The binder covers a mostly helical surface on a Streptomyces PaaX-like C-terminal domain-containing protein, where leucines and aromatic rings lie among charged side chains and short loops.

Target sequence: MPTVNESHVRRWGRLFATVAVLRSLADPGEPLPDADAFTGKFVPAQRIDDLKSNPYDALLRARTRDDARWKAATAVFRSLPDLLERGPLPPTGTLGDDRRPDFVAGYEAQLAEFKEDFADLLP

The binder is a 66-residue minibinder with three helices, starting from this sequence: MESAFERLRRHLREGESTLYELLEANKEATLASLRNDYSEEEAREVYEEGLEKFRNEKEDIVESYR

Predicted starting complex, target first:
């Protein structure tokens, strides 16, 4: 039985937010996902892959922008170890409609935390 | 093939938990990705300068992760 207080689906939403924010820090013109990102047939692993962002590449590209983006990207990257250690990776199967709200809530919660710290760097 | 998340989790379970160590372990995949946007010489420079910047992050990540 998982030992964390948070559902795996919610944690996958946090991972999605983390990768999306890393992408935005690496490329200042890159928007964050909006409500349309959560519509239709929803496969968590595919939605994360569709961001087309490698976390290591994002760190290095943020460094080429400026010091503030580099420091923010490093802090955001540090969310990944805990998120990845606490349970299974995002599945390659379709997420049921009844579980999608947990994914969205995780995304929104994690994004809010990052915006609290780095609002000036995010759209 | 092994995704970036699978590699990251594997390295963490093997005890490599600083950004410096993780970037070093992922050097070839990272250089390949950088080559999509940079020449080979530029990609190496971006990687090496970035790796050096994370040298000082080593202790913070280990402490917070534990």
């Amino acid at each position: 039985m998982p030992t964390v207080n948070e559902s795996h689906v919610r944690r996958w939403g946090r991972l999605f937010a983390t990768v999306a924010v890393l992408r935005s820090l690496a490329d200042p013109g890159e928007p964050l996902p909006d409500a349309d990102a959560f519509t239709g047939k929803f496969v968590p692993a595919q939605r994360i892959d569709d961001l087309k962002s490698n976390p290591y590449d994002a760190l290095l590209r943020a460094r080429t922008r400026d010091d503030a983006r580099w420091k923010a990207a490093t802090a955001v990257f540090r969310s990944l170890p805990d998120l990845l250690e606490r349970g299974p990776l995002p599945p390659t199967g379709t997420l049921g409609d009844d579980r999608r709200p947990d994914f969205v809530a995780g995304y929104e919660a994690q994004l809010a935390e990052f915006k609290e710290d780095f609002a000036d760097l995010l759209p | 093939m092994e995704s970036a998340f699978e590699r990251l989790r594997r390295h963490l379970r093997e005890g490599e938990s600083t950004l410096y160590e993780l970037l070093e372990a992922n050097k070839e995949a990272t250089l390949a990705s950088l080559r999509n946007d940079y020449s080979e010489e530029e990609a190496r420079e971006v990687y090496e300068e970035g790796l050096e910047k994370f040298r000082n992050e080593k202790e913070d990540i280990v402490e917070s992760y534990r």

All structures here are computed, and the effect of each change is judged from a prediction of the interface, not from an experiment. Each step modifies the current lead, initially the starting design, and its changes carry forward only if it ranks better. Residues belong to the binder unless identified as the target's.

What does Y38Q do to a loop tyrosine that grazes target R61? The variant ranks worse. Its placement on the target is uncertain, and so light a contact does not readily explain the loss.

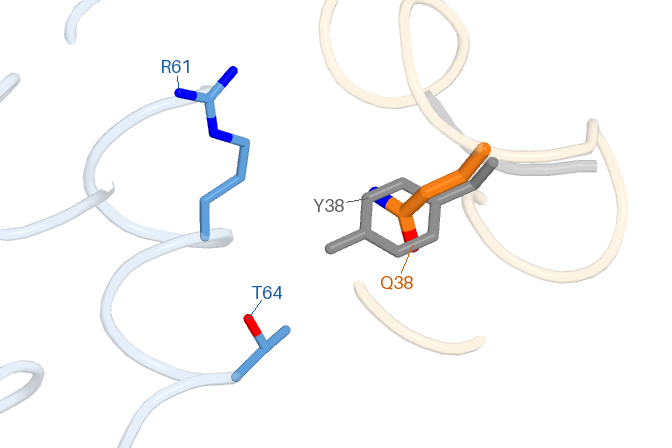
Y38Q is overlaid on the earlier pose, with the old side chain gray, the new one orange, and target R61 and T64 blue. Dashes in these pictures mark polar contacts in a single prediction; a bond that most other predictions lack is treated as absent in the text.

What if Y38D alters that tyrosine while L23I replaces a helix 2 leucine resting on target Y56 and L60? The pair ranks far worse, with no reliable pose. Losing the ring or branching the side chain nearer the helix backbone could each be responsible.

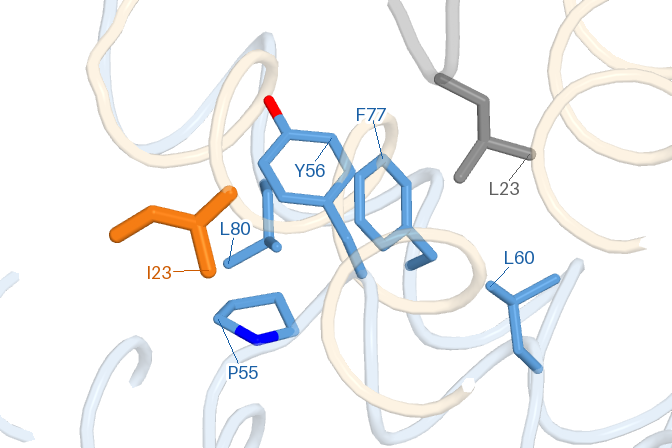
L23I is overlaid on the earlier pose near target Y56, L60 and F77.

How do L8I and Y65L fare, given that L8 in helix 1 lies against target L80 and L84, and loop residue Y65 brushes target P81? Together they are predicted to weaken binding. No dependable pose emerges, but both replacements are hydrophobic, so shape may be the issue.

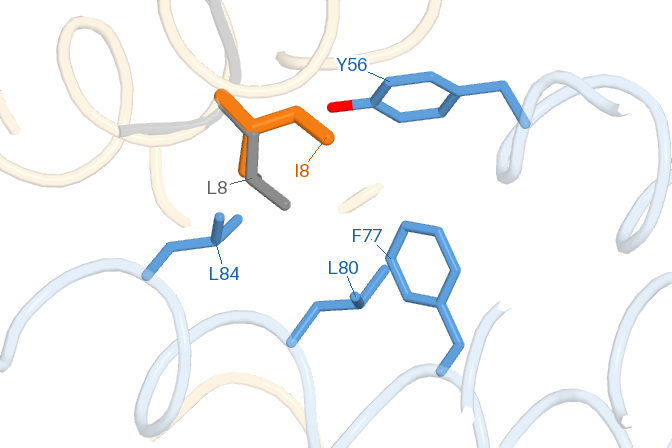
L8I is shown with target Y56, F77, L80 and L84.

What follows from L22M, L34F, D37Y and D60L together? In helix 2, L22 grazes target Y56 and F77, L34 rests on target D57, and D37 forms a salt bridge with target R61; loop residue D60 just reaches target R78. The combination ranks better and becomes the current lead.

Y37 now lies against target R61 and hydrogen-bonds to it and to the backbone of target K52. F34 covers target D57, L60 and R61, M22 settles on target Y56 and F77, and binder L60 makes no lasting contact. The added packing may help, though this step cannot credit any single change.

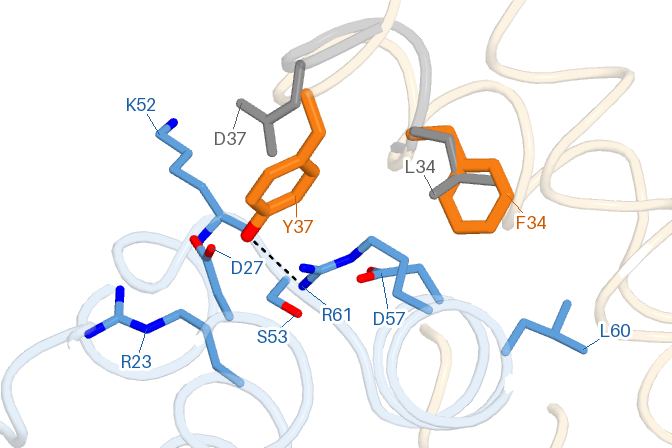
D37Y and L34F appear near target K52, D57, L60 and R61, with the old binder overlaid on the new pose.

What happens when F34K puts lysine in place of the ring covering target D57, L60 and R61? Binding is predicted to weaken, and the pose is unresolved. Lysine might pair with the aspartate, but it offers less hydrophobic surface and may repel the arginine.

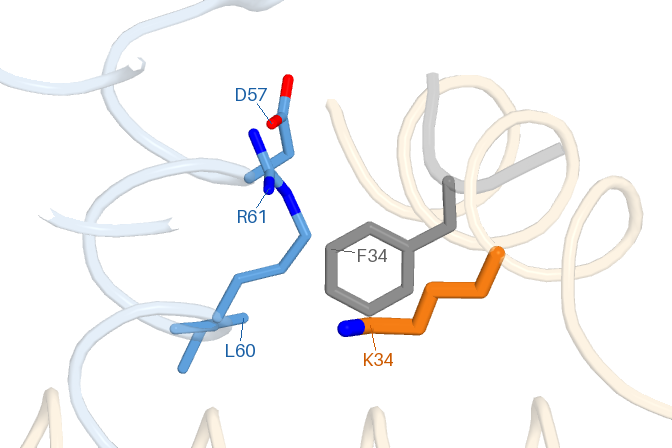
F34K is overlaid on the earlier pose beside target D57, L60 and R61.

What about N26Y, S33H, Y47M and R66Y? In helix 2, N26 and S33 hydrogen-bond to target Y56 and D57 respectively; Y47 in helix 3 meets target L60, and terminal R66 has no regular partner. This set ranks far worse and cannot be placed reliably. Larger rings may disrupt the hydrogen bonds, but the effects are not separable.

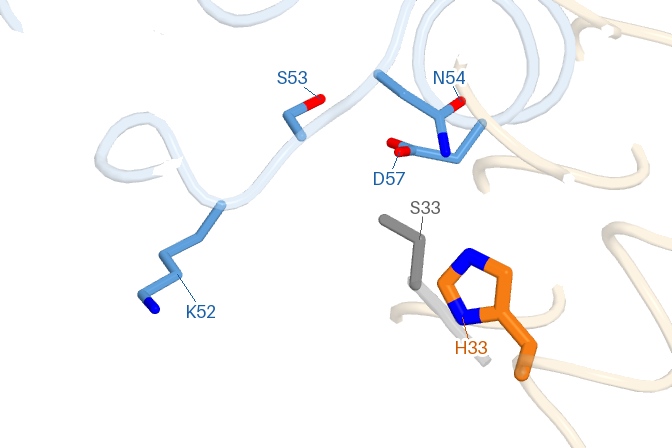
S33H is overlaid on the earlier pose near target N54 and D57.

How does F34L fare, returning the ring against target D57, L60 and R61 to leucine? It ranks better and is carried forward. L34 still meets target D57 and R61. Elsewhere, T30 gains packing with target Y56 and V46 with target L60 and T64, while M22 loosens and L8 loses a backbone hydrogen bond to target Y56. A smaller hydrophobic residue may let the helices sit more comfortably.

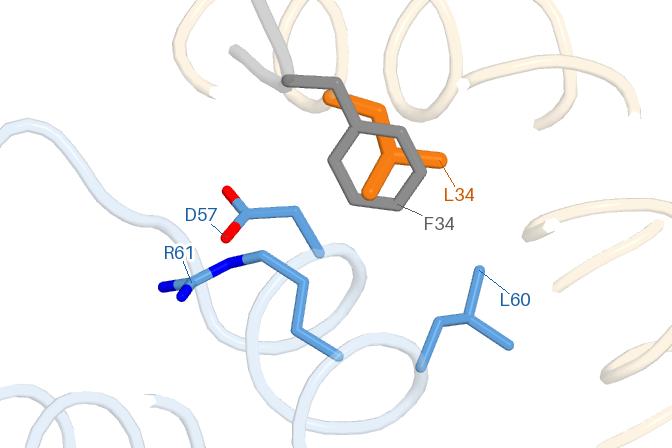
F34L is shown beside target D57, L60 and R61.

With Y38 now resting on target R61, what does Y38I do? It is predicted to weaken binding greatly, leaving no trustworthy pose. Since glutamine also lost ground here, the flat ring may suit the arginine in a way that polarity or hydrophobicity alone cannot.

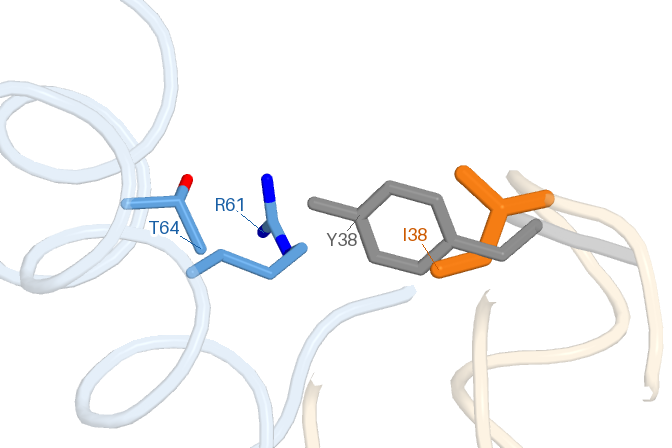
Y38I is overlaid on the earlier pose near target R61 and T64.

What comes of Y65E, where the tyrosine now leans on target R78 and hydrogen-bonds to its backbone? The design ranks worse. E65 finds no stable partner, I61 leaves target F77 and R78, and E49 loses its salt bridge to target R63. Despite new contacts elsewhere, the binder's tail seems less well anchored.

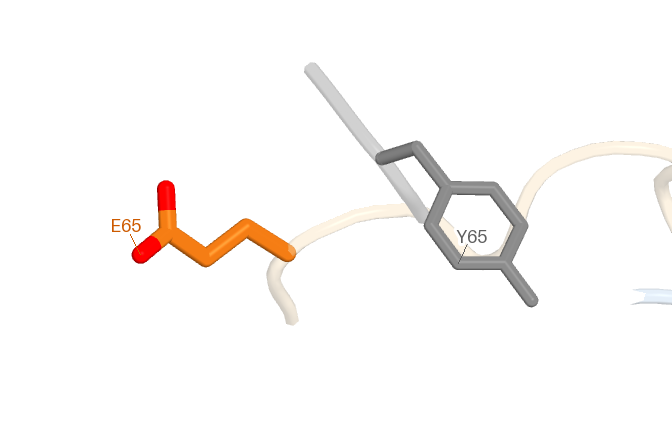
Y65E is shown with the old binder overlaid on the new pose and no target residue near enough to draw.

How does V46Y affect a helix 3 position nestled against target L60 and T64? It ranks far worse. The new contacts are uncertain, but tyrosine may be too large for the space valine fills.

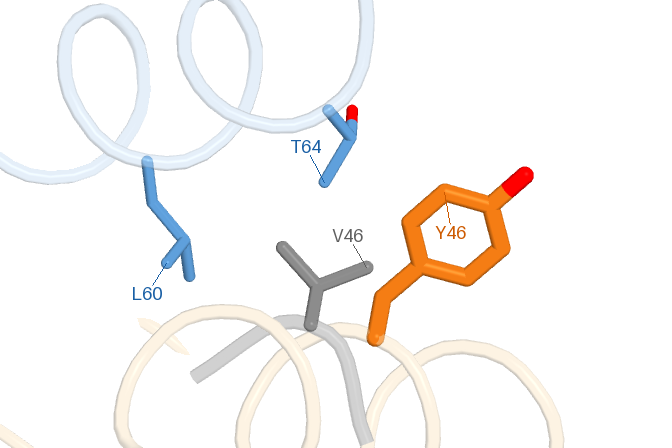
V46Y is shown with target L60 and T64.

What if Y37D restores aspartate where tyrosine engages target R61 and the backbone of target K52? Predicted binding weakens sharply, with no clear pose. This isolates Y37 as important to the current lead, probably because its ring and reach offer more than a salt bridge would.

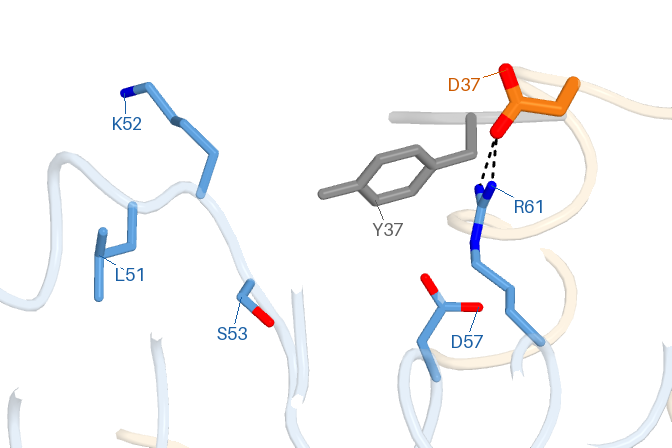
Y37D is shown near target K52, D57 and R61.

What do F5Y, L8W, Y38K and Y47R do together? F5 in helix 1 sits among target L15, V19, I48, L84, L89 and P90. L8 meets target L80 and L84, Y38 target R61, and Y47 target L60. The variant ranks far worse and has no settled placement. Added bulk or polarity at hydrophobic sites, or positive charge beside an arginine, could be to blame.

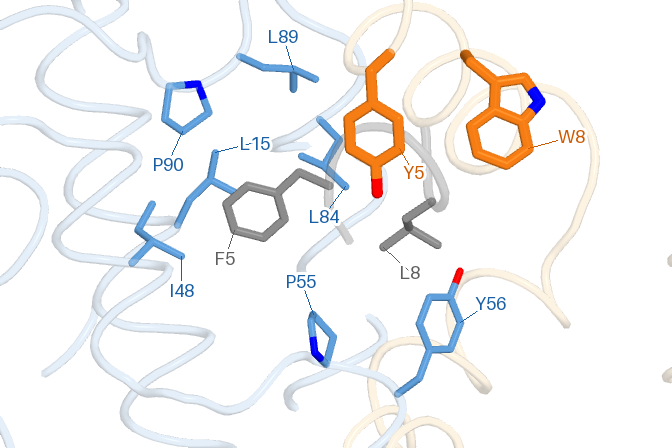
F5Y and L8W are overlaid on the earlier pose near target L15, I48, Y56 and L84.

And F5V, in that same hydrophobic pocket, with E57M at a helix 3 position lacking a steady contact? The pair is predicted to weaken binding greatly. Valine may leave the pocket underfilled, although the pose is doubtful and E57M could contribute.

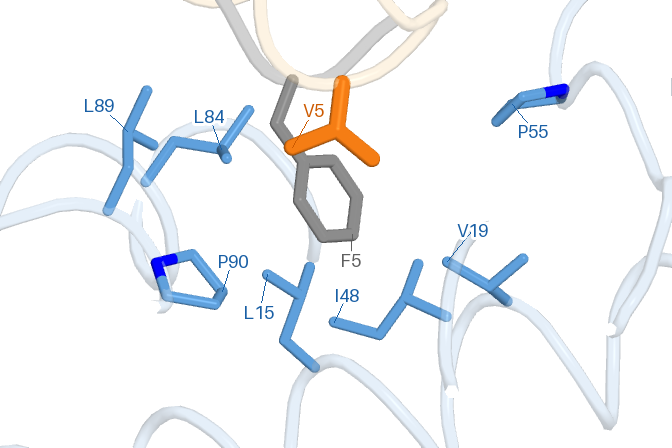
F5V is shown among target L15, V19, I48 and L84.

How do A4Y and M22L fare, when A4 in helix 1 touches target N54 and M22 only skims target Y56? They rank better, and both enter the current lead. Y4 lies against target N54 and P55 and hydrogen-bonds to the backbone of target S53, while L22 still only skims target Y56. The contacts point toward Y4, but neither change is tested alone.

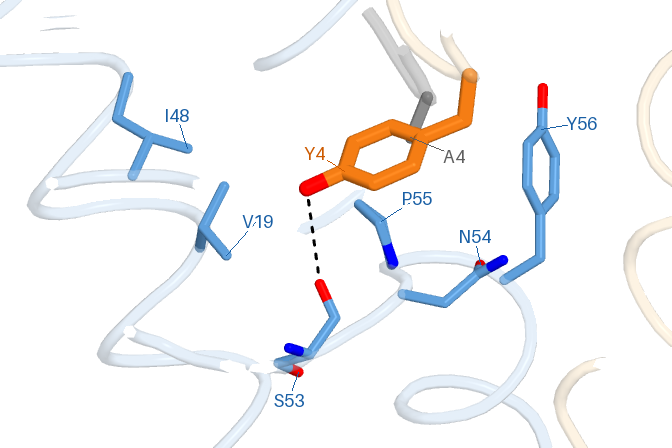
A4Y is shown beside target S53, N54, P55 and Y56.

What results from Y4A, F5W, L23I and K53E? Y4 meets target S53, N54 and P55, F5 fills its pocket, L23 rests on target Y56 and L60, and K53 in helix 3 lies along target R63 and W70. The ranking is essentially unchanged, so the current lead stays. W5 occupies the pocket and E53 forms a salt bridge with target R63, whereas A4 and I23 make less contact. Gains and losses may cancel.

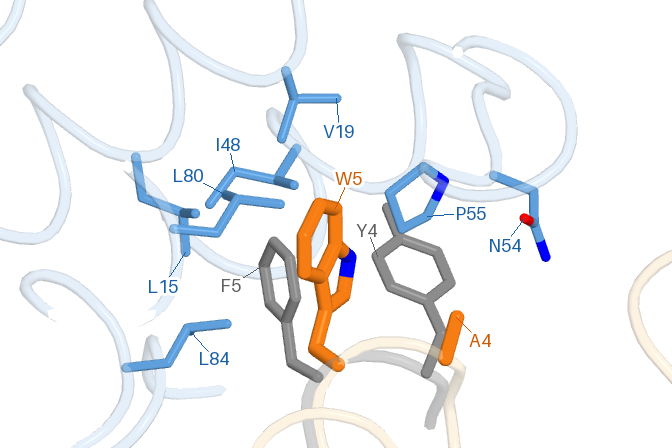
F5W and Y4A are shown near target L15, V19, P55 and L84.

What does F54A do to a helix 3 ring pressed against target L59 and W70? It is predicted to strengthen binding and is kept. A54 hardly reaches target W70, but L19 now packs against that tryptophan, L12 meets target L84, and K53 forms a salt bridge with target D67. Removing bulk may let neighboring residues fit more closely.

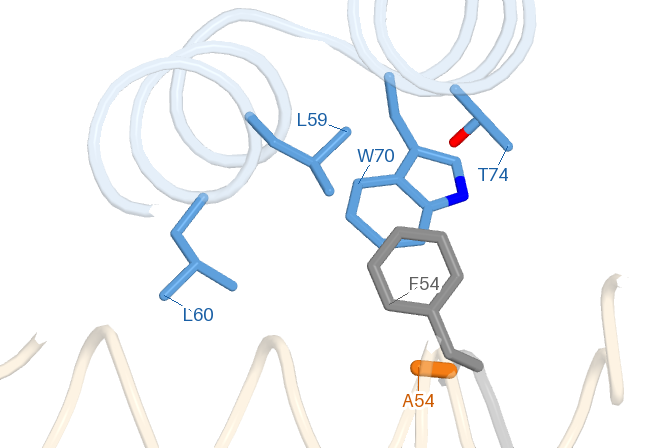
F54A is shown with target L59, L60, W70 and T74.

What happens with T30R, where a helix 2 threonine lies against target Y56? The variant ranks far worse. Its pose is undetermined, but arginine may be too long for this spot, even with target D57 nearby.

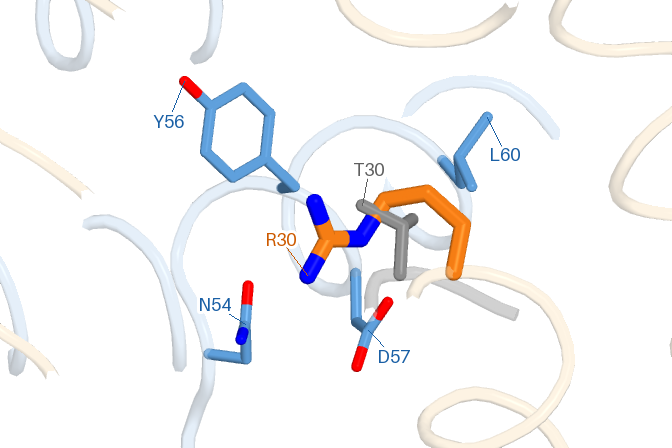
T30R is overlaid on the earlier pose near target N54, Y56, D57 and L60.

The best design overall comes from the F54A step. It ranks far better than the start, has a confidently predicted interface, and carries A4Y, D37Y, F54A and D60L.

Final sequence: MESYFERLRRHLREGESTLYELLEANKEATLASLRNYYSEEEAREVYEEGLEKARNEKELIVESYR

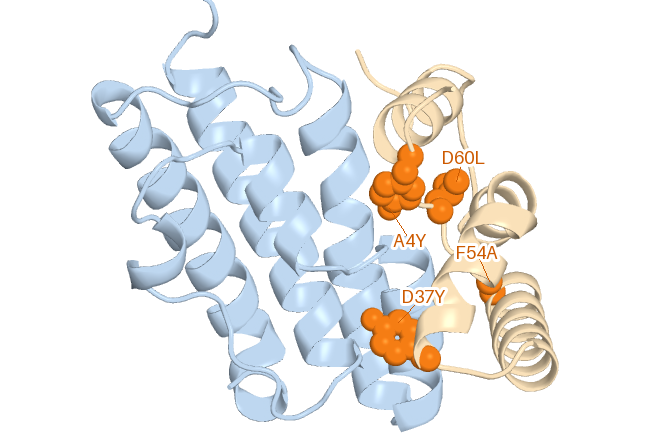
The final complex shows the target in pale blue and the binder in pale orange, with side chains that differ from the start as orange spheres.

For this target, the predictions favor hydrophobic packing bordered by aromatic and polar contacts. In helix 1, a large nonpolar ring at position 5 fills the pocket around target L15, V19, I48 and L84, supported by L8 and L12, while Y4 covers target P55 and Y56. In helix 2, L19 and L23 continue the hydrophobic face, and N26 and S33 hydrogen-bond to target Y56 and D57. Farther along, E49, K53 and the acidic tail complement target R63, D67 and R78. These preferences rest on modelled contacts and combined changes.

Single changes give firmer guidance. The predictions favor tyrosines at 37 and 38 beside target R61, leucine at 34, compact residues at 30 and 46, alanine over phenylalanine at 54, and tyrosine over glutamate at 65. They disfavor removing the rings at 37 or 38, adding a long positive side chain at 30 or 34, and placing a bulky ring at 34, 46 or 54.